Our starting design is an antibody Fv, modelled against an OmpR/PhoB-type domain-containing protein from Flavobacteriia.

The target: MPKKEFELLSLLSSKPDKVFKREKIMEKVWGEKVIVGDRTIDVHIRKLREKIGDKYFKTIKGVGYKFIIEE

The starting design: VH: EVQLQESGPSLVKPSQTLSLTCSVTGVSITSVSQNWIRKFPGNKFEYMGYITDDGNLNYNPSLKSRISFTRDTSKNQFYLKLNSVTTEDTATYYCAIRRVRIWGAGTTVTVSS VL: DVVMTQSPVSLPVSLGDQASISCRSSQSFVLLVLLTLHHWFLQKPGQSPKLLIYKLSNRASGVPDRFSGSGSGTDFTFKISRVEAEDLGVYFCFQNFFLPSTFGGGTKLEIK

Predicted complex (target, then binder):
Amino acid sequence: MPKKEFELLSLLSSKPDKVFKREKIMEKVWGEKVIVGDRTIDVHIRKLREKIGDKYFKTIKGVGYKFIIEE
Amino acid sequence: EVQLQESGPSLVKPSQTLSLTCSVTGVSITSVSQNWIRKFPGNKFEYMGYITDDGNLNYNPSLKSRISFTRDTSKNQFYLKLNSVTTEDTATYYCAIRRVRIWGAGTTVTVSS
Amino acid sequence: DVVMTQSPVSLPVSLGDQASISCRSSQSFVLLVLLTLHHWFLQKPGQSPKLLIYKLSNRASGVPDRFSGSGSGTDFTFKISRVEAEDLGVYFCFQNFFLPSTFGGGTKLEIK
Repeated sequence: MPKKEFELLSLLSSKPDKVFKREKIMEKVWGEKVIVGDRTIDVHIRKLREKIGDKYFKTIKGVGYKFIIEE
Repeated sequence: EVQLQESGPSLVKPSQTLSLTCSVTGVSITSVSQNWIRKFPGNKFEYMGYITDDGNLNYNPSLKSRISFTRDTSKNQFYLKLNSVTTEDTATYYCAIRRVRIWGAGTTVTVSS
Repeated sequence: DVVMTQSPVSLPVSLGDQASISCRSSQSFVLLVLLTLHHWFLQKPGQSPKLLIYKLSNRASGVPDRFSGSGSGTDFTFKISRVEAEDLGVYFCFQNFFLPSTFGGGTKLEIK
């Protein structure tokens, strides 16, 4: 698993059911001084979904992402 | 009470398509995941794949070329098709929802000429 | 695929004995939250599987406190403190994190 994908998983899974806003995800995973687009998060989420499935990642439209353990 | 019931043929000939239906009562399939699992003779389970509450599909790679899932939310039913069956597909087929929390009773399918 | 290896395959016991079943994963669950995606089922003859332990160590509703689960990394354990006749059947571990989700090969709990 690539380093940034693991860091994203670790962040989201550290507080299940918490909605992490896109700006916080960028800050925590890529850092405050790195200028990357919102598409970077979406690409990494897609790669995680390919590896562990889409059942654990909910997109909160216009806000960010959360990790869910149970339905 | 939430209940699941599998239905379909008990006998299928090699090279044919196996089609199964899971009928759900007590909860809408749009609010839960839909899952298919089979158990071979000898106590070996295989998780076949799932449909998310939003309708997204995931198939076990071992079955990817032969399997398809569909659903009908108006009938509260979801479906399995497995193409080109062989005797190795002889198993008890289970549907499940809320991932693997709630299971149907299972339906035994024999593939034999 | 992640292989879940159960031992023993068959576990003959006397009523009242303690029983212990091992499940080993071919991949490590390195994040603690991922351990919650490990479960245990019991299947009795002629019945569908029944969830006993979910999220590593939580008993499902109606499951007696003589049943317990634990584990970390690659190693998971299921225990029955005092076996009763109603506990007989085949026990399966299950992982629901790595794709595809996989079951262990089963452990048959039976009377000596």

Residues are numbered sequentially along each chain, not by an antibody scheme. Every structure and binding outcome here is computed, and nothing has been measured.

The light chain supplies the hydrophobic side of the interface. Its CDR-L1 loop lies across target F6, L9, S10 and S13, while CDR-L3 meets target I52, G53, K55 and Y56. The heavy chain's side is more polar: heavy-chain Y50 hydrogen-bonds to target D54, and heavy-chain D53, R99 and R101 form salt bridges with target K58, E71 and E70, respectively. We compare each variant with the incumbent, the best design so far.

## Variant 1

We begin with light-chain Y54I, at a framework tyrosine that only grazes target E70. Predicted binding is essentially unchanged, so we keep the starting design. The isoleucine cannot be placed reliably, but the tyrosine's marginal contact probably contributes little.

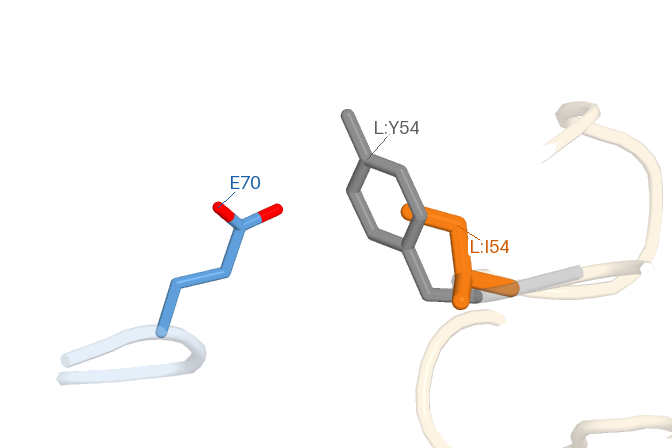
Light-chain Y54I beside target E70, with the old side chain gray, the new one orange and the target blue. Here and below, any dashes link polar atoms that lie close in one sampled model; the text goes by what most predictions agree on, which may be fewer bonds.

## Variant 2

Next, heavy-chain Y50S comes with light-chain V33G/L99R. Y50 hydrogen-bonds to target D54 and leans on K55, V33 touches target S13 and I69, and L99 covers target I52 and G53.

The combination is expected to hurt, and we set it aside. No dependable structure emerges. Two side chains shrink and a positive charge arrives near target lysines, any of which could be costly.

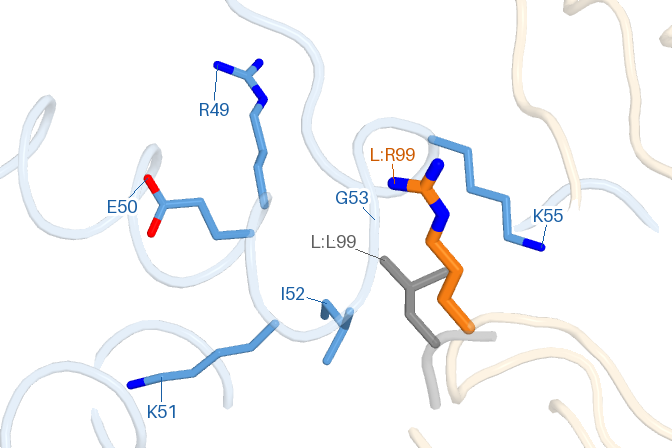
Light-chain L99R, with the target stretch from R49 to G53 and K55.

## Variant 3

Now take heavy-chain R98N with light-chain L31H/L99S. R98 just brushes target E71, L31 rests against target F6, L9 and S10, and L99 covers target I52 and G53.

This is a predicted loss, and the incumbent stays. The new contacts are uncertain, though replacing two leucines with polar residues plausibly leaves hydrophobic surface poorly covered.

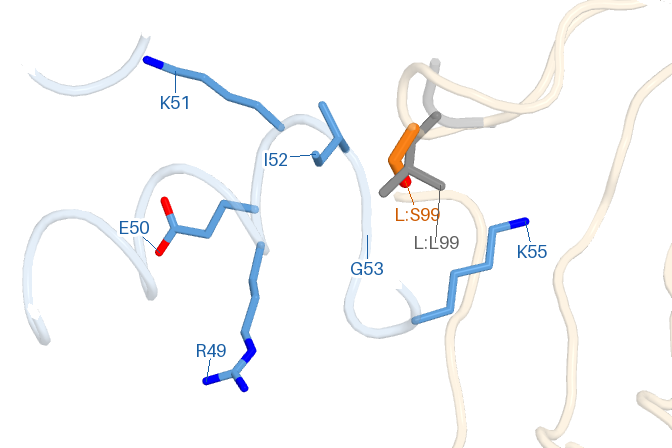
Light-chain L99S, with target residues including K51, I52 and G53.

## Variant 4

Light-chain F97L changes a CDR-L3 phenylalanine that contacts target L9 and I52. Predicted binding is improved, and this becomes the incumbent.

The leucine keeps only the I52 contact. Elsewhere, light-chain L34 reaches target F67 and light-chain N96 adds a hydrogen bond to target Y56, while light-chain V33 leaves target I69 and heavy-chain R99 stops resting against target K55. The smaller side chain may let the neighbouring loops settle more comfortably.

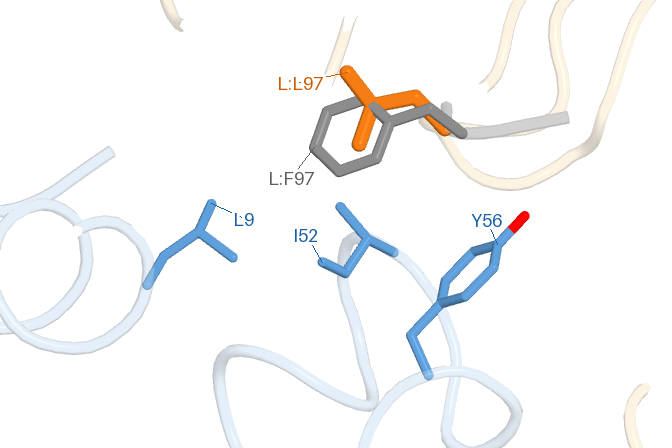
Light-chain F97L among target L9, I52 and Y56.

## Variant 5

Here heavy-chain Y50G joins light-chain L31V/L37T. Y50 engages target D54 and K55, L31 touches target F6 and S10, and L37 lies against target Y56.

Predicted binding is reduced, so nothing is carried forward. We have no trustworthy pose, but all three side chains get shorter, which probably sacrifices both packing and the tyrosine's hydrogen bonds.

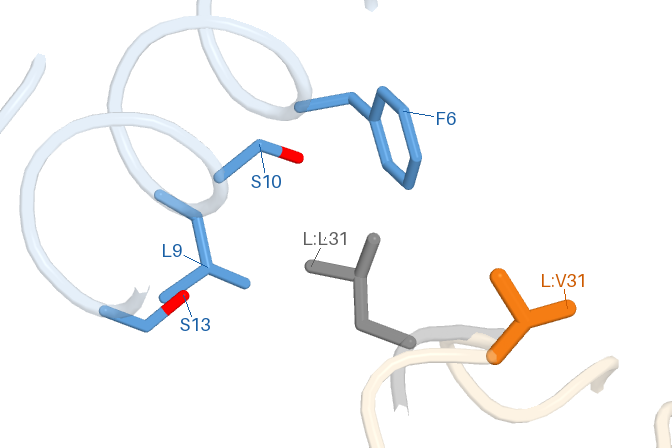
Light-chain L31V, with target F6, L9, S10 and S13.

## Variant 6

Consider light-chain V30L/L37I/L99W. V30 contacts target F6, and L37 contacts target Y56. L99 now lies along target K51, I52 and G53, with a hydrogen bond between its backbone and that of K51.

The predicted loss is large, and we keep the incumbent. The geometry is unresolved, but every replacement is hydrophobic, so shape is a likely culprit, perhaps the bulk of tryptophan or the branching of isoleucine.

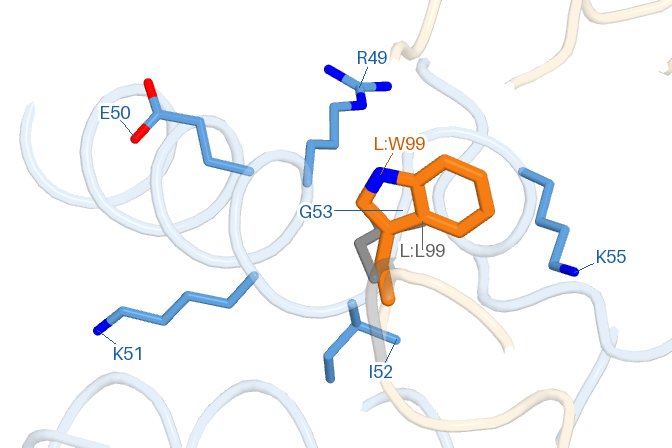
Light-chain L99W, with target residues including K51, I52 and G53.

## Variant 7

Light-chain V33P/L37Q/L99A alters the residues touching target S13, Y56 and the K51 to G53 stretch, respectively. It is expected to hurt badly, and we discard it.

Without a reliable pose we can only infer why. Proline may distort CDR-L1, glutamine puts a polar group against an aromatic ring, and alanine removes most of a leucine's packing surface.

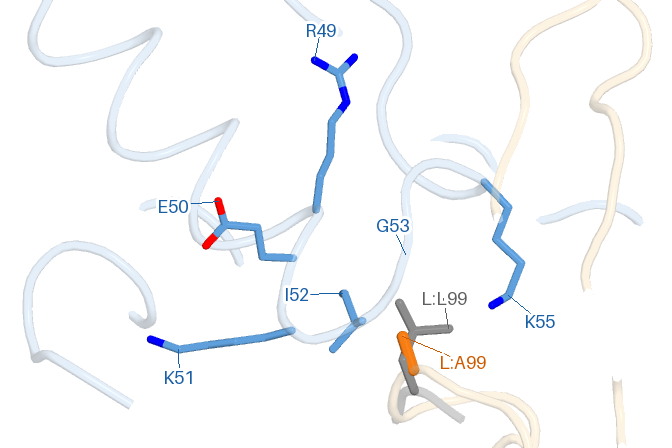
Light-chain L99A, with target R49 through G53 and K55.

## Variant 8

Heavy-chain R98H replaces the arginine that brushes target E71. Predicted binding holds about level, and the incumbent stands. Histidine makes the same glancing contact, suggesting that the arginine's charge does little here.

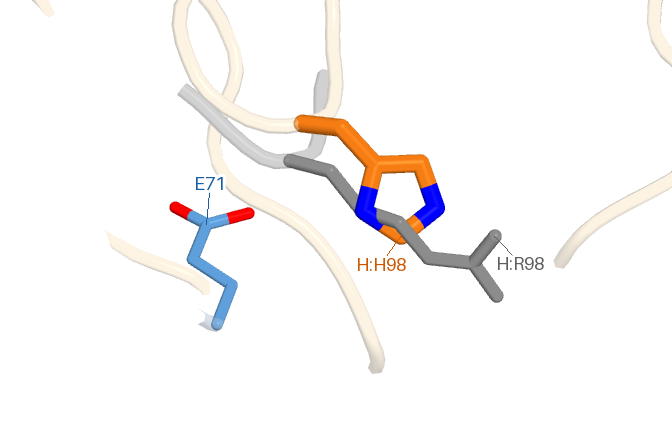
Heavy-chain R98H near target E71.

## Variant 9

We turn to light-chain L34F/N96E/S101Y. L34 touches target L9 and F67, N96 hydrogen-bonds to target K55 and Y56, and S101 hardly reaches target K55. The result is a large predicted gain, and all three substitutions enter the incumbent.

E96 forms a salt bridge with target K55 and keeps its backbone hydrogen bond to Y56. Y101 lies against that same lysine and hydrogen-bonds to the backbone of target I52. In CDR-L1, F34 meets target S14 while light-chain L35 takes over target L9, S13 and F67. Some contacts go, including heavy-chain R99 with target Y56 and light-chain V33 with target S13.

Lysine has a charged tip on a hydrocarbon stalk, so an acid and an aromatic ring plausibly suit it well. This variant alone cannot divide the credit.

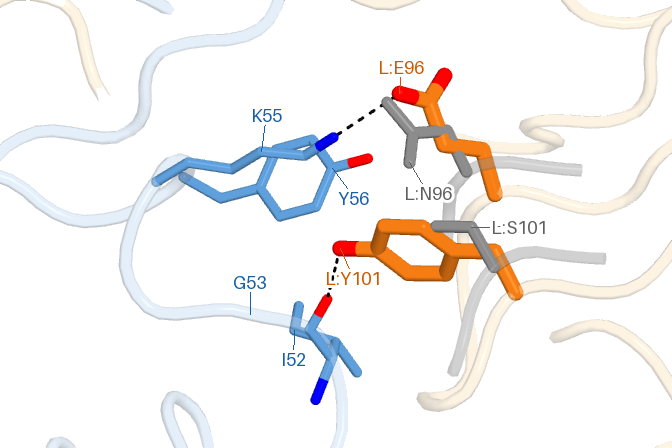
Light-chain N96E/S101Y, with target I52, G53, K55 and Y56.

## Variant 10

Light-chain V33I enlarges a valine that now has no lasting contact with the target. Predicted binding is about the same, so valine stays. Isoleucine finds no stable partner either, which probably explains the indifference, although light-chain L35 picks up target I69.

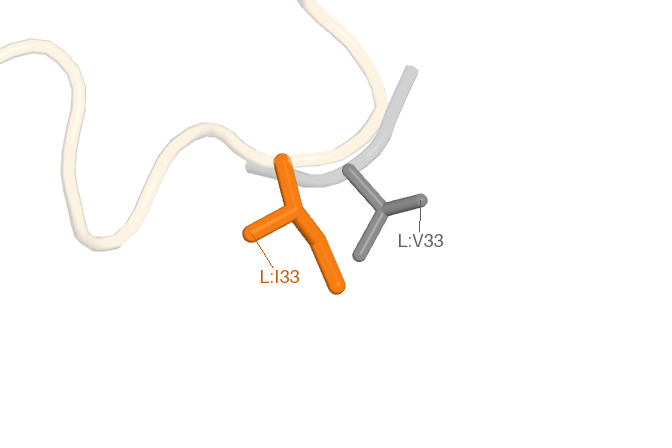
Light-chain V33I, with no target residue near enough to show.

## Variant 11

Next comes light-chain F34P/L35G/E96F. F34 touches target S14, L35 covers target L9, S13 and F67, and E96 pairs with target K55. Predicted binding is sharply reduced, and the incumbent remains.

P34 makes no consistent contact, and G35 merely skims target I69. F96 rests against target K55 and Y56 and retains the backbone hydrogen bond, but cannot form a salt bridge. New contacts from heavy-chain R99 and light-chain F98 apparently fail to offset the lost charge pair and CDR-L1 packing.

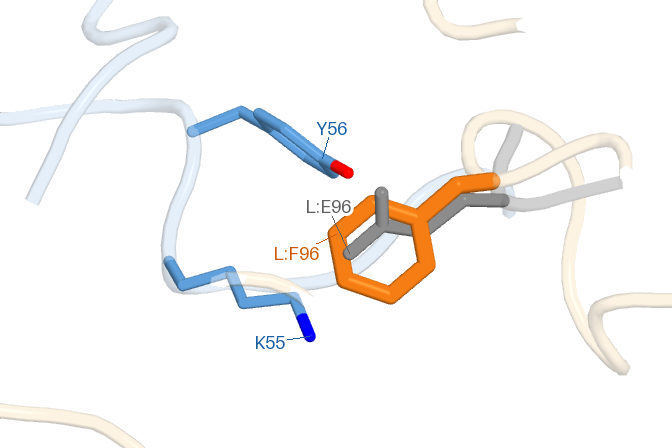
Light-chain E96F beside target K55 and Y56.

## Variant 12

Light-chain F34L/E96N/L97M restores two starting residues and introduces a methionine. The outgoing side chains engage target S14, K55 and I52, respectively. We get a large predicted loss and keep none of it.

L34 has no steady partner, N96 hydrogen-bonds to target Y56 without pairing with K55, and M97 only grazes target K51 and I52. Heavy-chain R99 again gains contacts. The missing salt bridge is a likely contributor, but both this variant and the previous one also remove F34 and change a leucine.

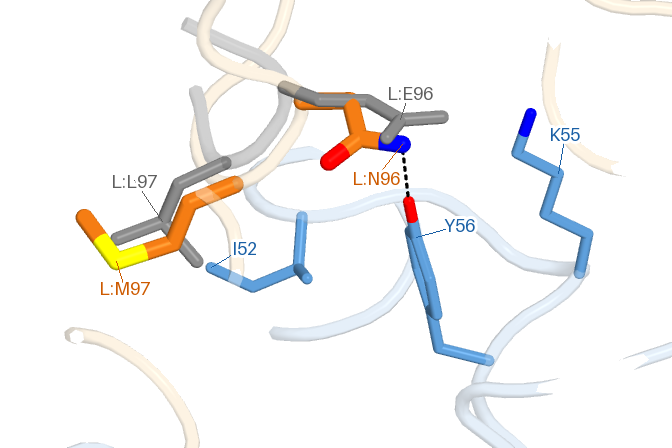
Light-chain E96N/L97M, with target I52, K55 and Y56.

## Variant 13

Heavy-chain R99L changes a CDR-H3 arginine that touches and hydrogen-bonds to target I69 and E71, with its charge close to target K55. The substitution is expected to help, and it joins the incumbent.

Leucine nestles against target Y56 and E70, and its backbone hydrogen-bonds to E70. The likely benefit is relief from repulsion between two positive charges, together with hydrophobic cover for the tyrosine ring.

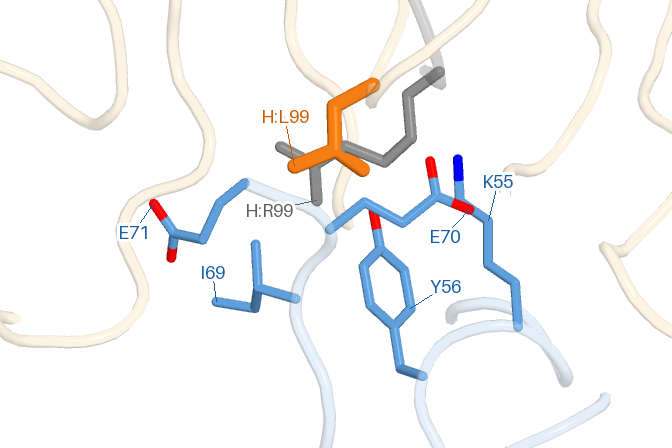
Heavy-chain R99L among target K55, Y56, I69, E70 and E71.

## Variant 14

Light-chain Y101H exchanges the tyrosine that lies along target K55 and hydrogen-bonds to the backbone of target I52. Predicted binding is greatly reduced, so we retain tyrosine.

Histidine hydrogen-bonds to target K55 but reproduces neither original interaction, and heavy-chain L99 loses target Y56. The smaller ring probably cannot both cover the lysine and reach the backbone beyond it.

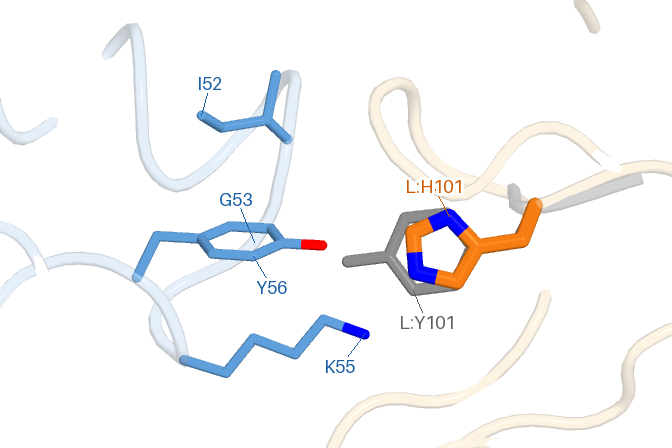
Light-chain Y101H, with target I52, G53, K55 and Y56.

## Variant 15

Light-chain L35T replaces the leucine sitting against target L9, S13 and F67. This is expected to hurt, and leucine stays.

Threonine holds no persistent contact. Light-chain L31 and F34 pick up target S10 and L9, respectively, while heavy-chain L99 loses target Y56. Threonine seems too short and polar for this patch.

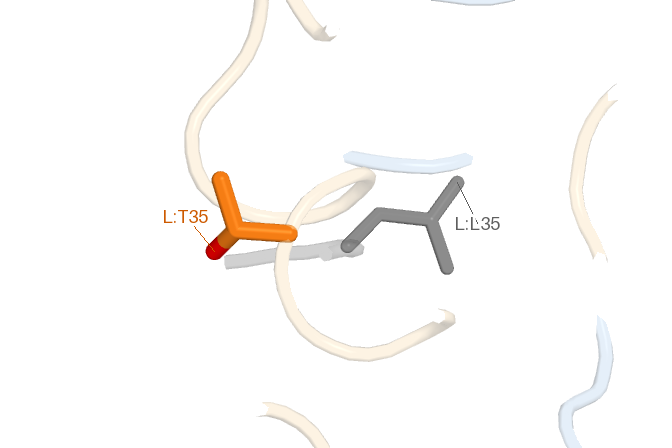
Light-chain L35T, with the old binder overlaid on the new pose and no target residue close enough to draw.

## What this target wants

The best design overall is variant 13, carrying heavy-chain R99L and light-chain L34F/N96E/F97L/S101Y. Its predicted binding is much improved over the start, and its interface is modelled with moderate confidence.

The final design: VH: EVQLQESGPSLVKPSQTLSLTCSVTGVSITSVSQNWIRKFPGNKFEYMGYITDDGNLNYNPSLKSRISFTRDTSKNQFYLKLNSVTTEDTATYYCAIRLVRIWGAGTTVTVSS VL: DVVMTQSPVSLPVSLGDQASISCRSSQSFVLLVFLTLHHWFLQKPGQSPKLLIYKLSNRASGVPDRFSGSGSGTDFTFKISRVEAEDLGVYFCFQELFLPYTFGGGTKLEIK

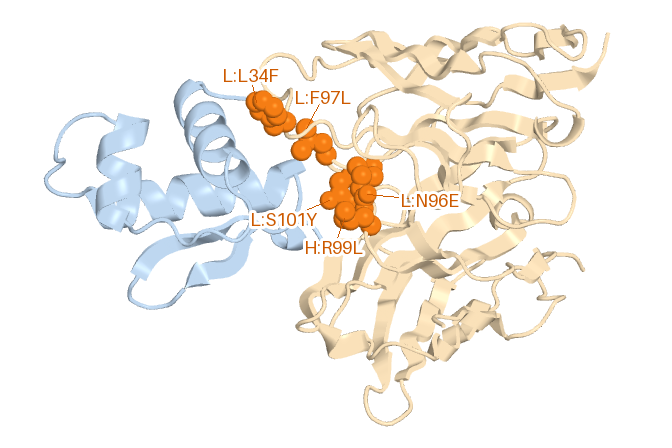
The whole final complex, with the target pale blue, the binder pale orange and side chains that differ from the start as orange spheres.

The predictions favor a binder that surrounds target K55, with an acid at light-chain 96, a tyrosine at light-chain 101, and leucine rather than a positively charged arginine at heavy-chain 99. Single substitutions support the last two choices, while the case for the acid rests on combined changes.

They also favor leucines on the hydrophobic surfaces: light-chain 35 against target L9 and F67, and light-chain 97 against target I52. Light-chain L31, L37 and L99 look worth keeping, as does heavy-chain Y50 with its hydrogen bonds to target D54, though none is tested alone. Heavy-chain D53 and D54 offer untested salt bridges to target K58.

Light-chain 33 and 54 and heavy-chain 98 each tolerate the single substitution tried. What the predictions discourage is shrinking the contacting leucines or making them polar, assuming that any hydrophobic shape will fit, and giving up the charge pair or the tyrosine ring beside target K55.